Engineer: The target is GCN5-related N-acetyltransferase 10, chloroplastic (GNAT10), from Arabidopsis thaliana.

Target sequence: CASTESLTSLTQNNAAEIELKYLVSQHGWDVRRLNRDDEDEIRRVSLVQAEAFHIPLALFDDFFFMFFQAEVLSALLYKLKNSPPDRYACLVAEQTSETETLSSSSVVGVVDVTAQTESSVLRYFPGVEEYLYVSGLAVSKSQRRKKMASTLLKACDVLCYLWGFKLLALRAYEDDAAARNLYSNAGYSVVETDPLWTSTWIGRKRRVLMSKRFS

Starting minibinder: DPEARELAWEALELMSEGEFEEALAILDEAIKINPENAKAYLRKGLVLALMGRHDEAVRAFERAVEVAPTDPLAKLALEIAKEALE

Co-folded model of the target and the binder:
């Protein structure tokens, strides 16, 4: 049947095509892979990442923020240098422009997607050997942060399909209702298992594992 | 030392993703394995400072200076963290 041959061809062509342009364009946001050859973009991404997780609590915050951004940049460069291109992607969001925005400041949101095989996740999914882990979702302060974040998550779905994975996973803090609602609306479900003792005994806030499966 | 390198990378990755409490736990583990690890103390101090836990940050930076007394970053970070307490 012609449809079987067509599906195989489309799958191979889609993998090649995804390296060229935007994975998702919706709600006024364009999402694509970080251009690893663009040093200014890499620095901009590290700034977006650092700003998203920084609450300016210290009086001499400029020093600590610069120190933190340097660490974030170091982590990003390491991942770009040492990860195969079909096992790690940094996805970047920029505003869909009626006129092209030409500066490196156009990137305003990011998320990391990494192929993993951690038993702490796989034990809940018999027959699954690998999954894509979504982490580091970071959006700059802007008017449409929820729409930007949802578009980034949709791009993770597209990448999951293109790389041939059947499972996306992430973790959210149990007490972060906004993040949990965002992920739930994106089709993620809480994985059943409750490590209540871990937050008290390990000295960290409790997180829930959430996943999204694809047939 | 492959275990120490793995912990250092894990902590850095967690920090970069804003997972500060988990990063602290990994950094403490790294310090238990090697109490002379100046970078682990520096990163711990940084994370604590970013969380507004300034007295703990000072203590971590003090350890970094003890372990690496000629490290200008450790000295500067300690000085700045102490001023933040005042």
């Amino acid at each position: 049947c012609a449809s079987t041959e067509s599906l195989t061809s489309l799958t191979q062509n889609n993998a090649a095509e995804i390296e060229l342009k935007y994975l998702v364009s919706q709600h006024g946001w364009d999402v694509r892979r970080l251009n690893r050859d663009d040093e200014d973009e890499i620095r901009r991404v590290s700034l977006v990442q650092a700003e998203a997780f920084h609450i300016p609590l210290a009086l001499f915050d400029d020093f600590f923020f610069m120190f933190f951004q340097a660490e974030v940049l170091s982590a990003l460069l390491y991942k770009l240098k040492n990860s195969p291109p079909d096992r790690y992607a940094c996805l970047v969001a920029e505003q869909t422009s009626e006129t092209e925005t030409l500066s490196s400041s156009s990137v305003v949101g990011v998320v990391d997607v990494t192929a993993q095989t951690e038993s702490s996740v796989l034990r809940y999914f018999p027959g699954v050997e690998e999954y894509l882990y979504v982490s580091g979702l970071a959006v700059s302060k802007s008017q449409r942060r929820k729409k930007m974040a949802s578009t980034l998550l949709k791009a993770c779905d597209v990448l999951c399909y293109l790389w041939g994975f059947k499972l996306l996973a992430l973790r959210a803090y149990e007490d972060d209702a906004a993040a949990r609602n965002l992920y739930s609306n994106a089709g993620y479900s809480v994985v059943e298992t409750d490590p209540l003792w871990t937050s008290t005994w390990i000295g960290r806030k409790r997180r829930v594992l959430m996943s999204k499966r694809f047939s | 030392d492959p275990e120490a390198r793995e912990l250092a990378w894990e902590a850095l990755e967690l920090m970069s993703e804003g997972e500060f409490e988990e990063a602290l736990a990994i950094l403490d583990e790294a310090i238990k394995i090697n109490p002379e690890n100046a970078k682990a103390y520096l990163r711990k101090g940084l994370v604590l400072a970013l969380m507004g836990r300034h007295d703990e940050a000072v203590r971590a930076f003090e350890r970094a200076v003890e372990v690496a007394p000629t490290d200008p970053l450790a000295k500067l970070a300690l000085e700045i963290a102490k001023e933040a307490l005042e």

Analyst: All structures and binding effects here are model predictions, not experimental findings.

Engineer: Assume E17R and A25E are introduced into the binder. Is binding predicted to drop?

Analyst: No, it's predicted to stay level, so the starting design remains the parent. In helix 1, Arg17 removes a negative charge near the target's Asp112 but gives up Glu17's hydrogen bond to target Ser135. In helix 2, Glu25 gains a salt bridge with target Arg204. These effects may cancel.

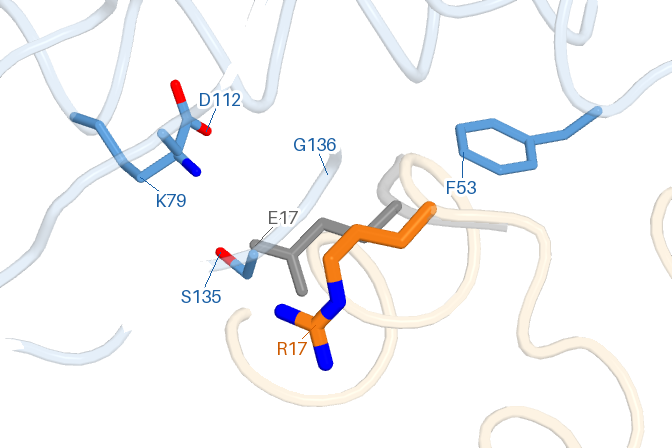
E17R near target Lys79, Asp112 and Ser135, with the old side chain gray, the new one orange and target residues blue. In every panel, a dashed line is a polar contact in that particular model; some don't hold up in repeat predictions, and the text doesn't count them.

Engineer: True or false: D28E with L50M would boost affinity.

Analyst: False; predicted affinity holds steady, and neither is kept. Binder position 28, in helix 2, makes no lasting target contact either way. In helix 3, Met50 retains Leu50's contact with target Phe68 and trades the target's Phe64 for His54, apparently an even exchange.

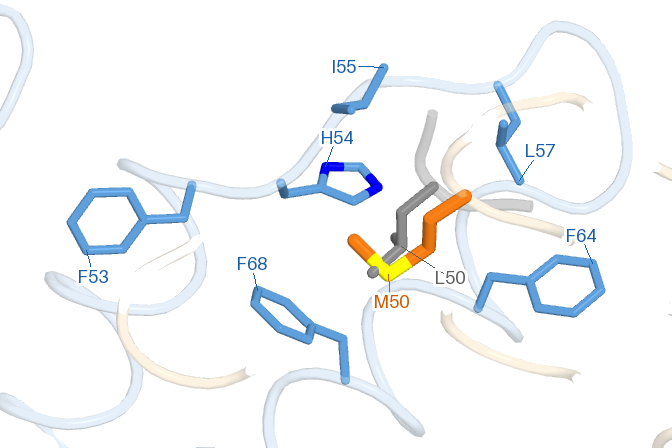
L50M beside target His54, Phe64 and Phe68.

Engineer: Is complex formation favoured or disfavoured by E17R, I26K, A84L and L85K together?

Analyst: Favoured in the prediction, and this candidate becomes the parent. In helix 5, Ala84 only grazes the target, whereas Leu84 nestles against its Leu57, Leu59, Phe60 and Phe64. Covering that hydrophobic patch is a plausible cause, though no replacement is isolated. The binder's Arg17 lies against target Ser135 and Gly136, while its Lys26 and Lys85 make no stable contact.

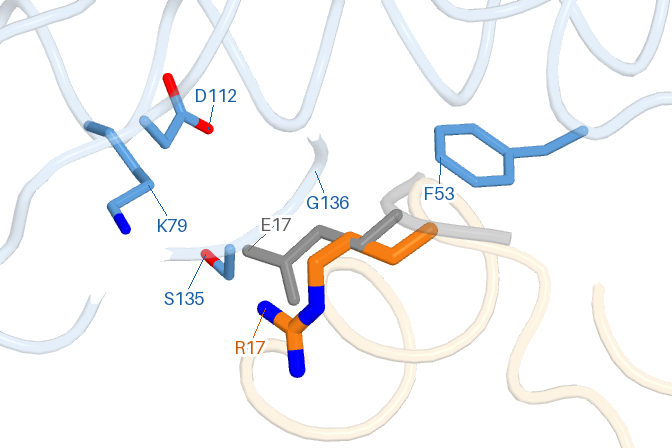
E17R near target Asp112, Ser135 and Gly136.

Engineer: Assume this parent receives R17E and D28E. Is binding predicted to drop?

Analyst: Yes, it's predicted to drop, so the parent stands. Binder Glu17 regains its hydrogen bond to target Ser135 but again sits near the target's Asp112, and binder Glu28 stays off the interface. Repulsion may contribute, as may lost packing on target Ile55, Phe67 and Lys79, but the pair leaves the cause open.

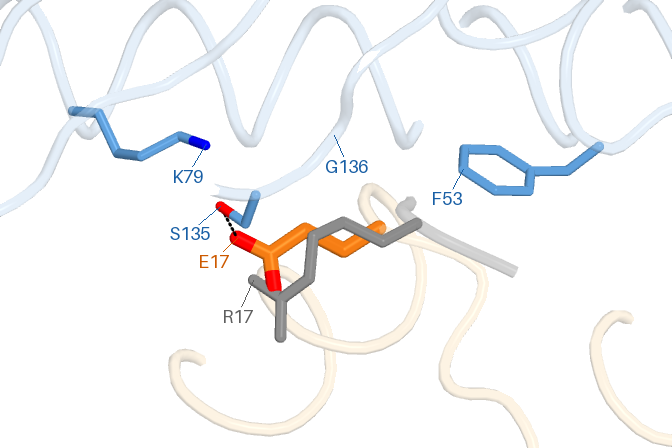
R17E near target Lys79, Ser135 and Gly136.

Engineer: True or false: W9V, L46W and A49W would raise affinity.

Analyst: False; predicted affinity falls sharply, and all are discarded. In the parent, Trp9 of helix 1 rests on target Tyr78, while Leu46 and Ala49 of helix 3 meet the target's Phe64, Phe67 and Phe68. The candidate can't be placed reliably, so its contacts are unknown. Two tryptophans may overcrowd helix 3, and valine may be too short to replace Trp9.

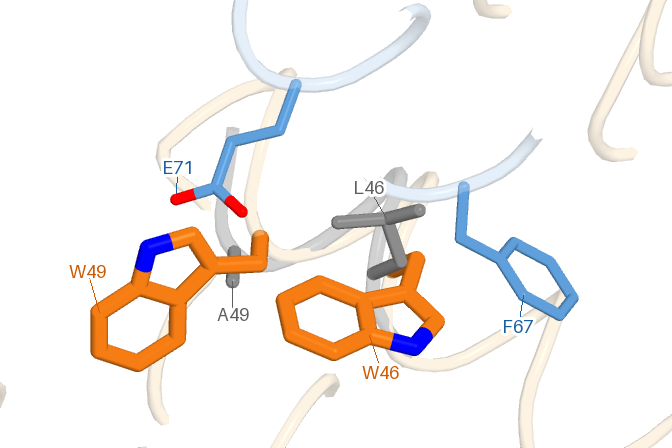
L46W and A49W near target Phe67 and Glu71, with the old binder laid onto the new pose.

Engineer: Do L50M, M51K and L76Y favour or disfavour complex formation?

Analyst: Neither, by the prediction, so the parent stays. Binder Met50 adds contacts with target His54 and Leu57, and neighbouring Lys51 just brushes target Ile55. In helix 5, Tyr76 sits on target Phe63 as leucine does. The binder's Arg17 loses its packing, which may offset any gain.

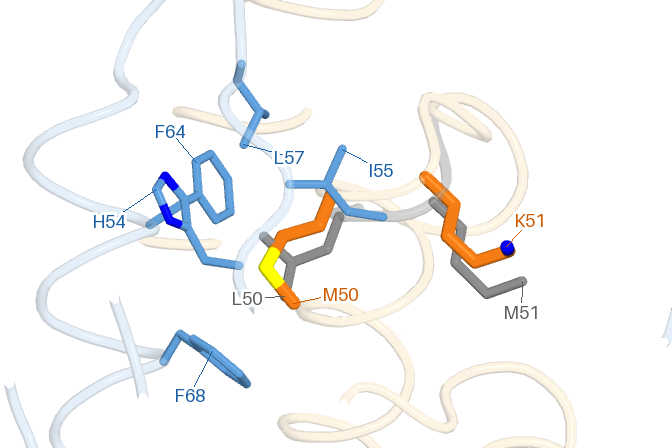
L50M and M51K beside target His54, Ile55, Leu57 and Phe68.

Engineer: Suppose E13R and L50M go in. Is binding expected to weaken?

Analyst: No, it's expected to stay level, and neither carries forward. Binder Met50 again reaches target His54 and Leu57. In helix 1, Glu13's salt bridge with target Lys79 gives way to two positive charges side by side. That cost may be small or masked by the added packing.

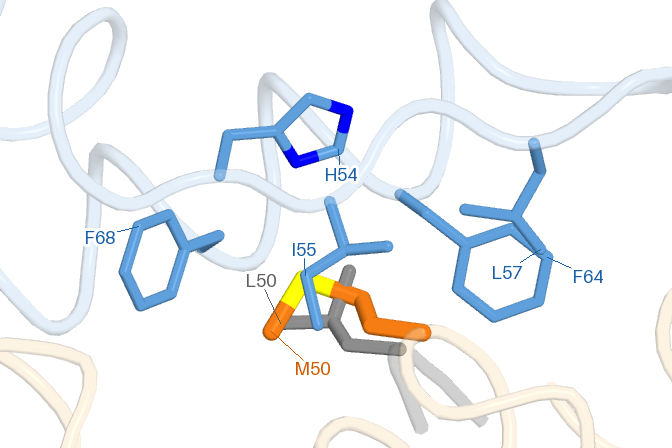
L50M beside target His54, Leu57 and Phe68.

Engineer: True or false: R17E, A25E and L50M would boost affinity.

Analyst: True, predicted affinity goes up, making this the parent. Binder Glu17 still lies near target Asp112, but now forms a salt bridge to the target's Lys79 as well as a hydrogen bond to its Ser135. Binder Glu25 pairs with target Arg204, which alanine cannot do, and binder Met50 adds target His54. Each replacement also appears in candidates that bring no gain, so the benefit seems to depend on the combination.

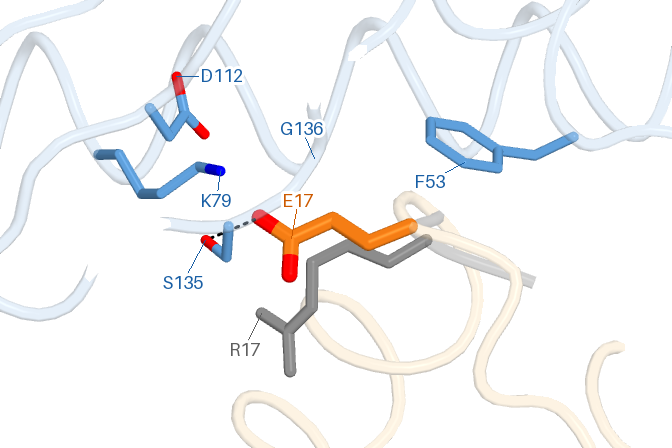
R17E near target Lys79, Asp112, Ser135 and Gly136.

Engineer: Is the complex favoured or disfavoured by K26I, L84A and K85L?

Analyst: Strongly disfavoured in the model, so the parent is retained. Binder Ala84 merely skims target Phe60, giving up Leu84's hold on the target's Leu57, Leu59, Phe60 and Phe64. Binder positions 26 and 85 have no lasting target contact in either form. That points to Leu84, although effects of the lysines on the binder itself can't be excluded.

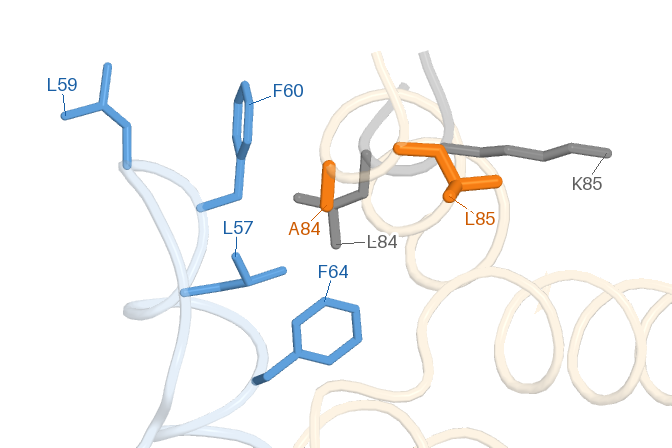
L84A and K85L with target Leu57, Leu59, Phe60 and Phe64.

Engineer: Assume E25Q is introduced alone. Does predicted binding drop?

Analyst: No, it's predicted to hold, and the parent keeps Glu25. Glutamine loses the salt bridge with target Arg204, but hydrogen-bonds to target Thr200 and leans on target Trp201. A neutral polar side chain can apparently compensate by finding other partners on this loop.

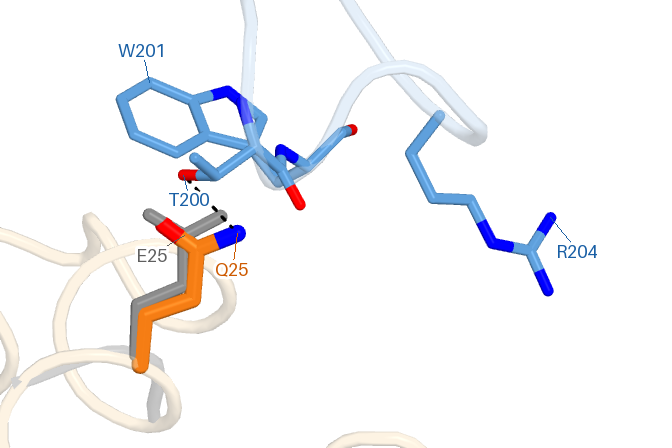
E25Q beside target Thr200, Trp201 and Arg204.

Engineer: True or false: L76Y by itself would increase affinity.

Analyst: False; computed affinity stays about the same, so the binder keeps Leu76. Both side chains lie against target Phe63. With tyrosine, binder Ile80 loses contact with that ring, suggesting the extra bulk only redistributes packing.

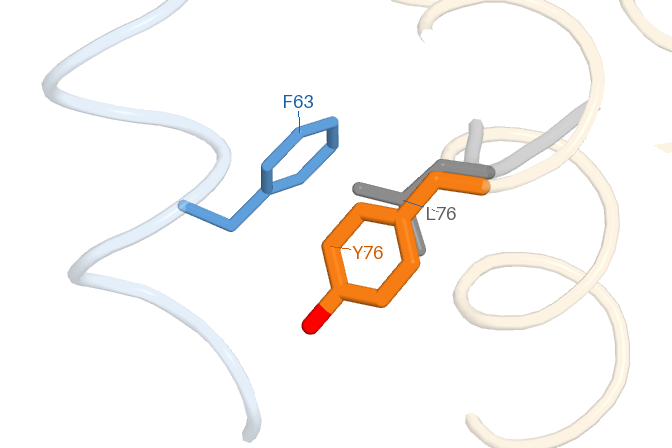
L76Y beside target Phe63.

Engineer: Does pairing A49M with L76Y favour or disfavour the complex?

Analyst: Neither; predicted formation is essentially unaffected, and the parent stands. Binder Met49 meets target Phe64 and binder Tyr76 meets target Phe63, the same partners as before. Binder Leu46 meanwhile loses Phe64, so the larger side chains seem to add little overall.

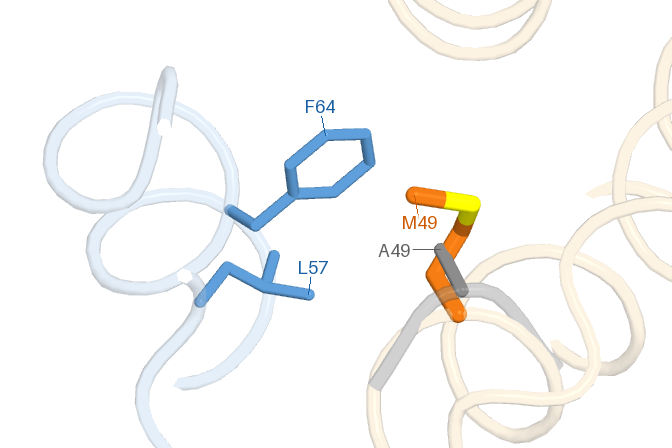
A49M beside target Leu57 and Phe64.

Engineer: Assume A49M is the only replacement. Is binding predicted to fall?

Analyst: No, it's predicted to stay level, and binder Ala49 remains. Methionine keeps target Phe64 and reaches target Leu57, but binder Leu84 loses that same leucine. One contact appears to substitute for another.

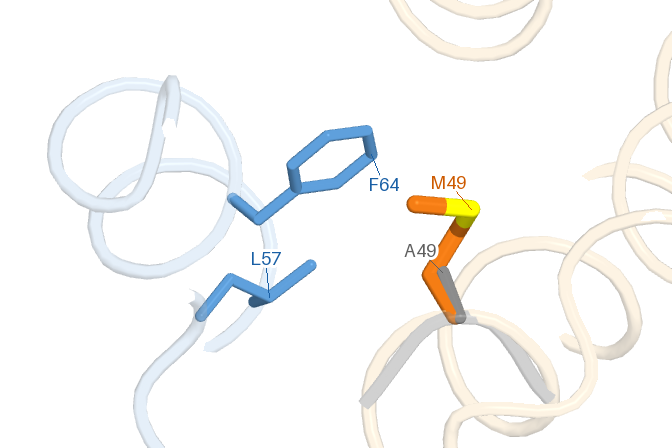
A49M with target Leu57 and Phe64.

Engineer: True or false: M15L with E21W would boost affinity.

Analyst: True, predicted affinity rises slightly, and this candidate becomes the parent. In helix 2, Glu21 touches only target Arg204, whereas Trp21 also spreads over the target's Tyr173, Trp201 and Gly203. Binder Leu24 and Asp28 engage that Trp201 too. In helix 1, Leu15 contacts target Phe68 where methionine meets target Glu71. Either the broad ring or leucine's more hydrophobic partner could explain the small gain.

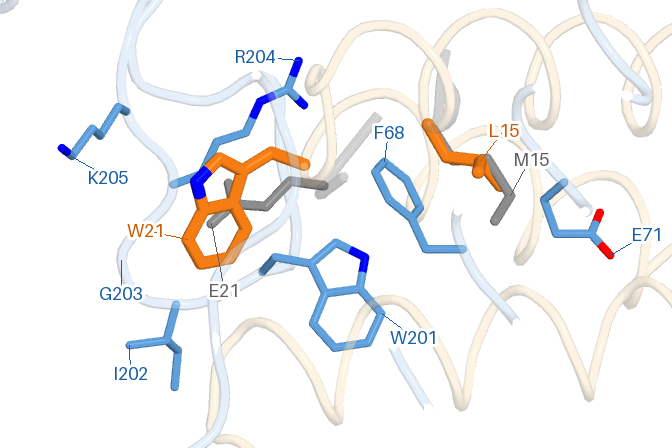
E21W and M15L with target Phe68, Glu71, Trp201, Gly203 and Arg204.

Engineer: Is complex formation favoured or disfavoured by K44V, L46Y and M50H?

Analyst: Disfavoured, according to the prediction, so these helix 3 replacements are dropped. Val44 loses Lys44's contact with target Trp201. Binder Tyr46 and His50 both gain hydrogen bonds to target His54, and His50 bonds to the backbone of target Ile55 while leaving target Phe68. The added contacts don't explain the decline. Burying polar groups among phenylalanines may cost more than those bonds return.

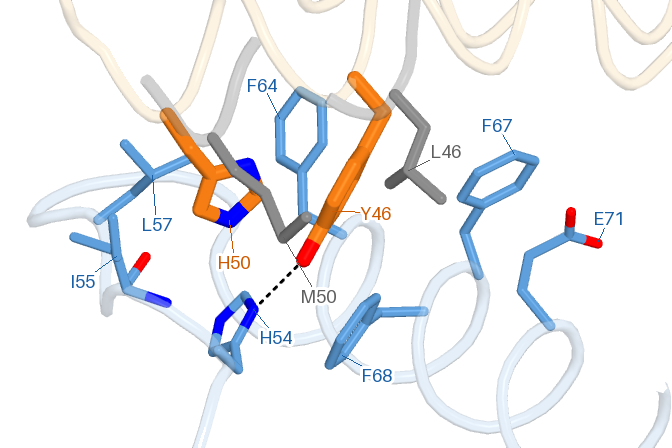
M50H and L46Y among target His54, Ile55, Phe64, Phe67 and Phe68.

Engineer: Which design comes out best overall?

Analyst: The one carrying M15L, E21W, A25E, I26K, L50M, A84L and L85K, with position 17 back at glutamate. It is predicted to bind far better than the starting design, with a confidently modelled interface.

Final sequence: DPEARELAWEALELLSEGEFWEALEKLDEAIKINPENAKAYLRKGLVLAMMGRHDEAVRAFERAVEVAPTDPLAKLALEIAKELKE

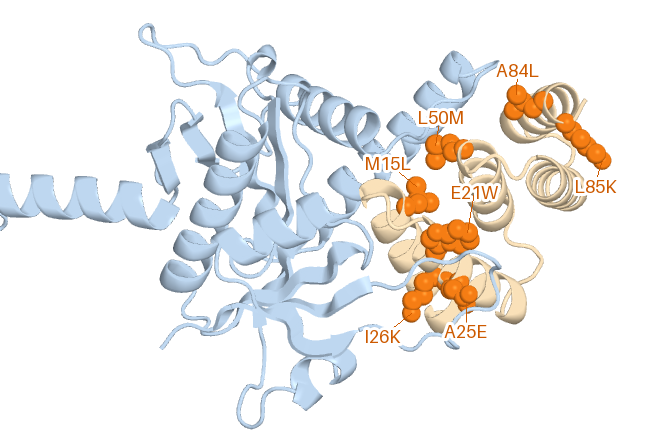
The whole final complex, with the target pale blue, the binder pale orange and side chains that differ from the start as orange spheres.

Engineer: What does this target want from a binder?

Analyst: The predictions favour hydrophobic cover for the target's stretch from Leu57 to Phe68. The binder supplies it through Leu15, Phe20, Leu46, Ala49, Met50, Phe61, Leu73, Leu76, Ile80 and Leu84. The strongest hint is for a leucine-sized side chain at 84, although it never changes alone.

A second patch, the target's Tyr173 and residues 199 to 207, suits a broad aromatic at binder position 21, acids at 19 and 22 facing the target's arginines, and glutamate or glutamine at 25. Elsewhere, binder Trp9 covers target Tyr78 and binder Arg43 pairs with target Glu71. The preferred charge at binder position 17 appears to depend on the accompanying replacements.

Methionine at binder position 49 and tyrosine at 76 bring no predicted gain. Judging from combined replacements, the predictions favour avoiding alanine at 84, tryptophans at 46 and 49 alongside loss of Trp9, and polar rings at 46 and 50 alongside loss of Lys44.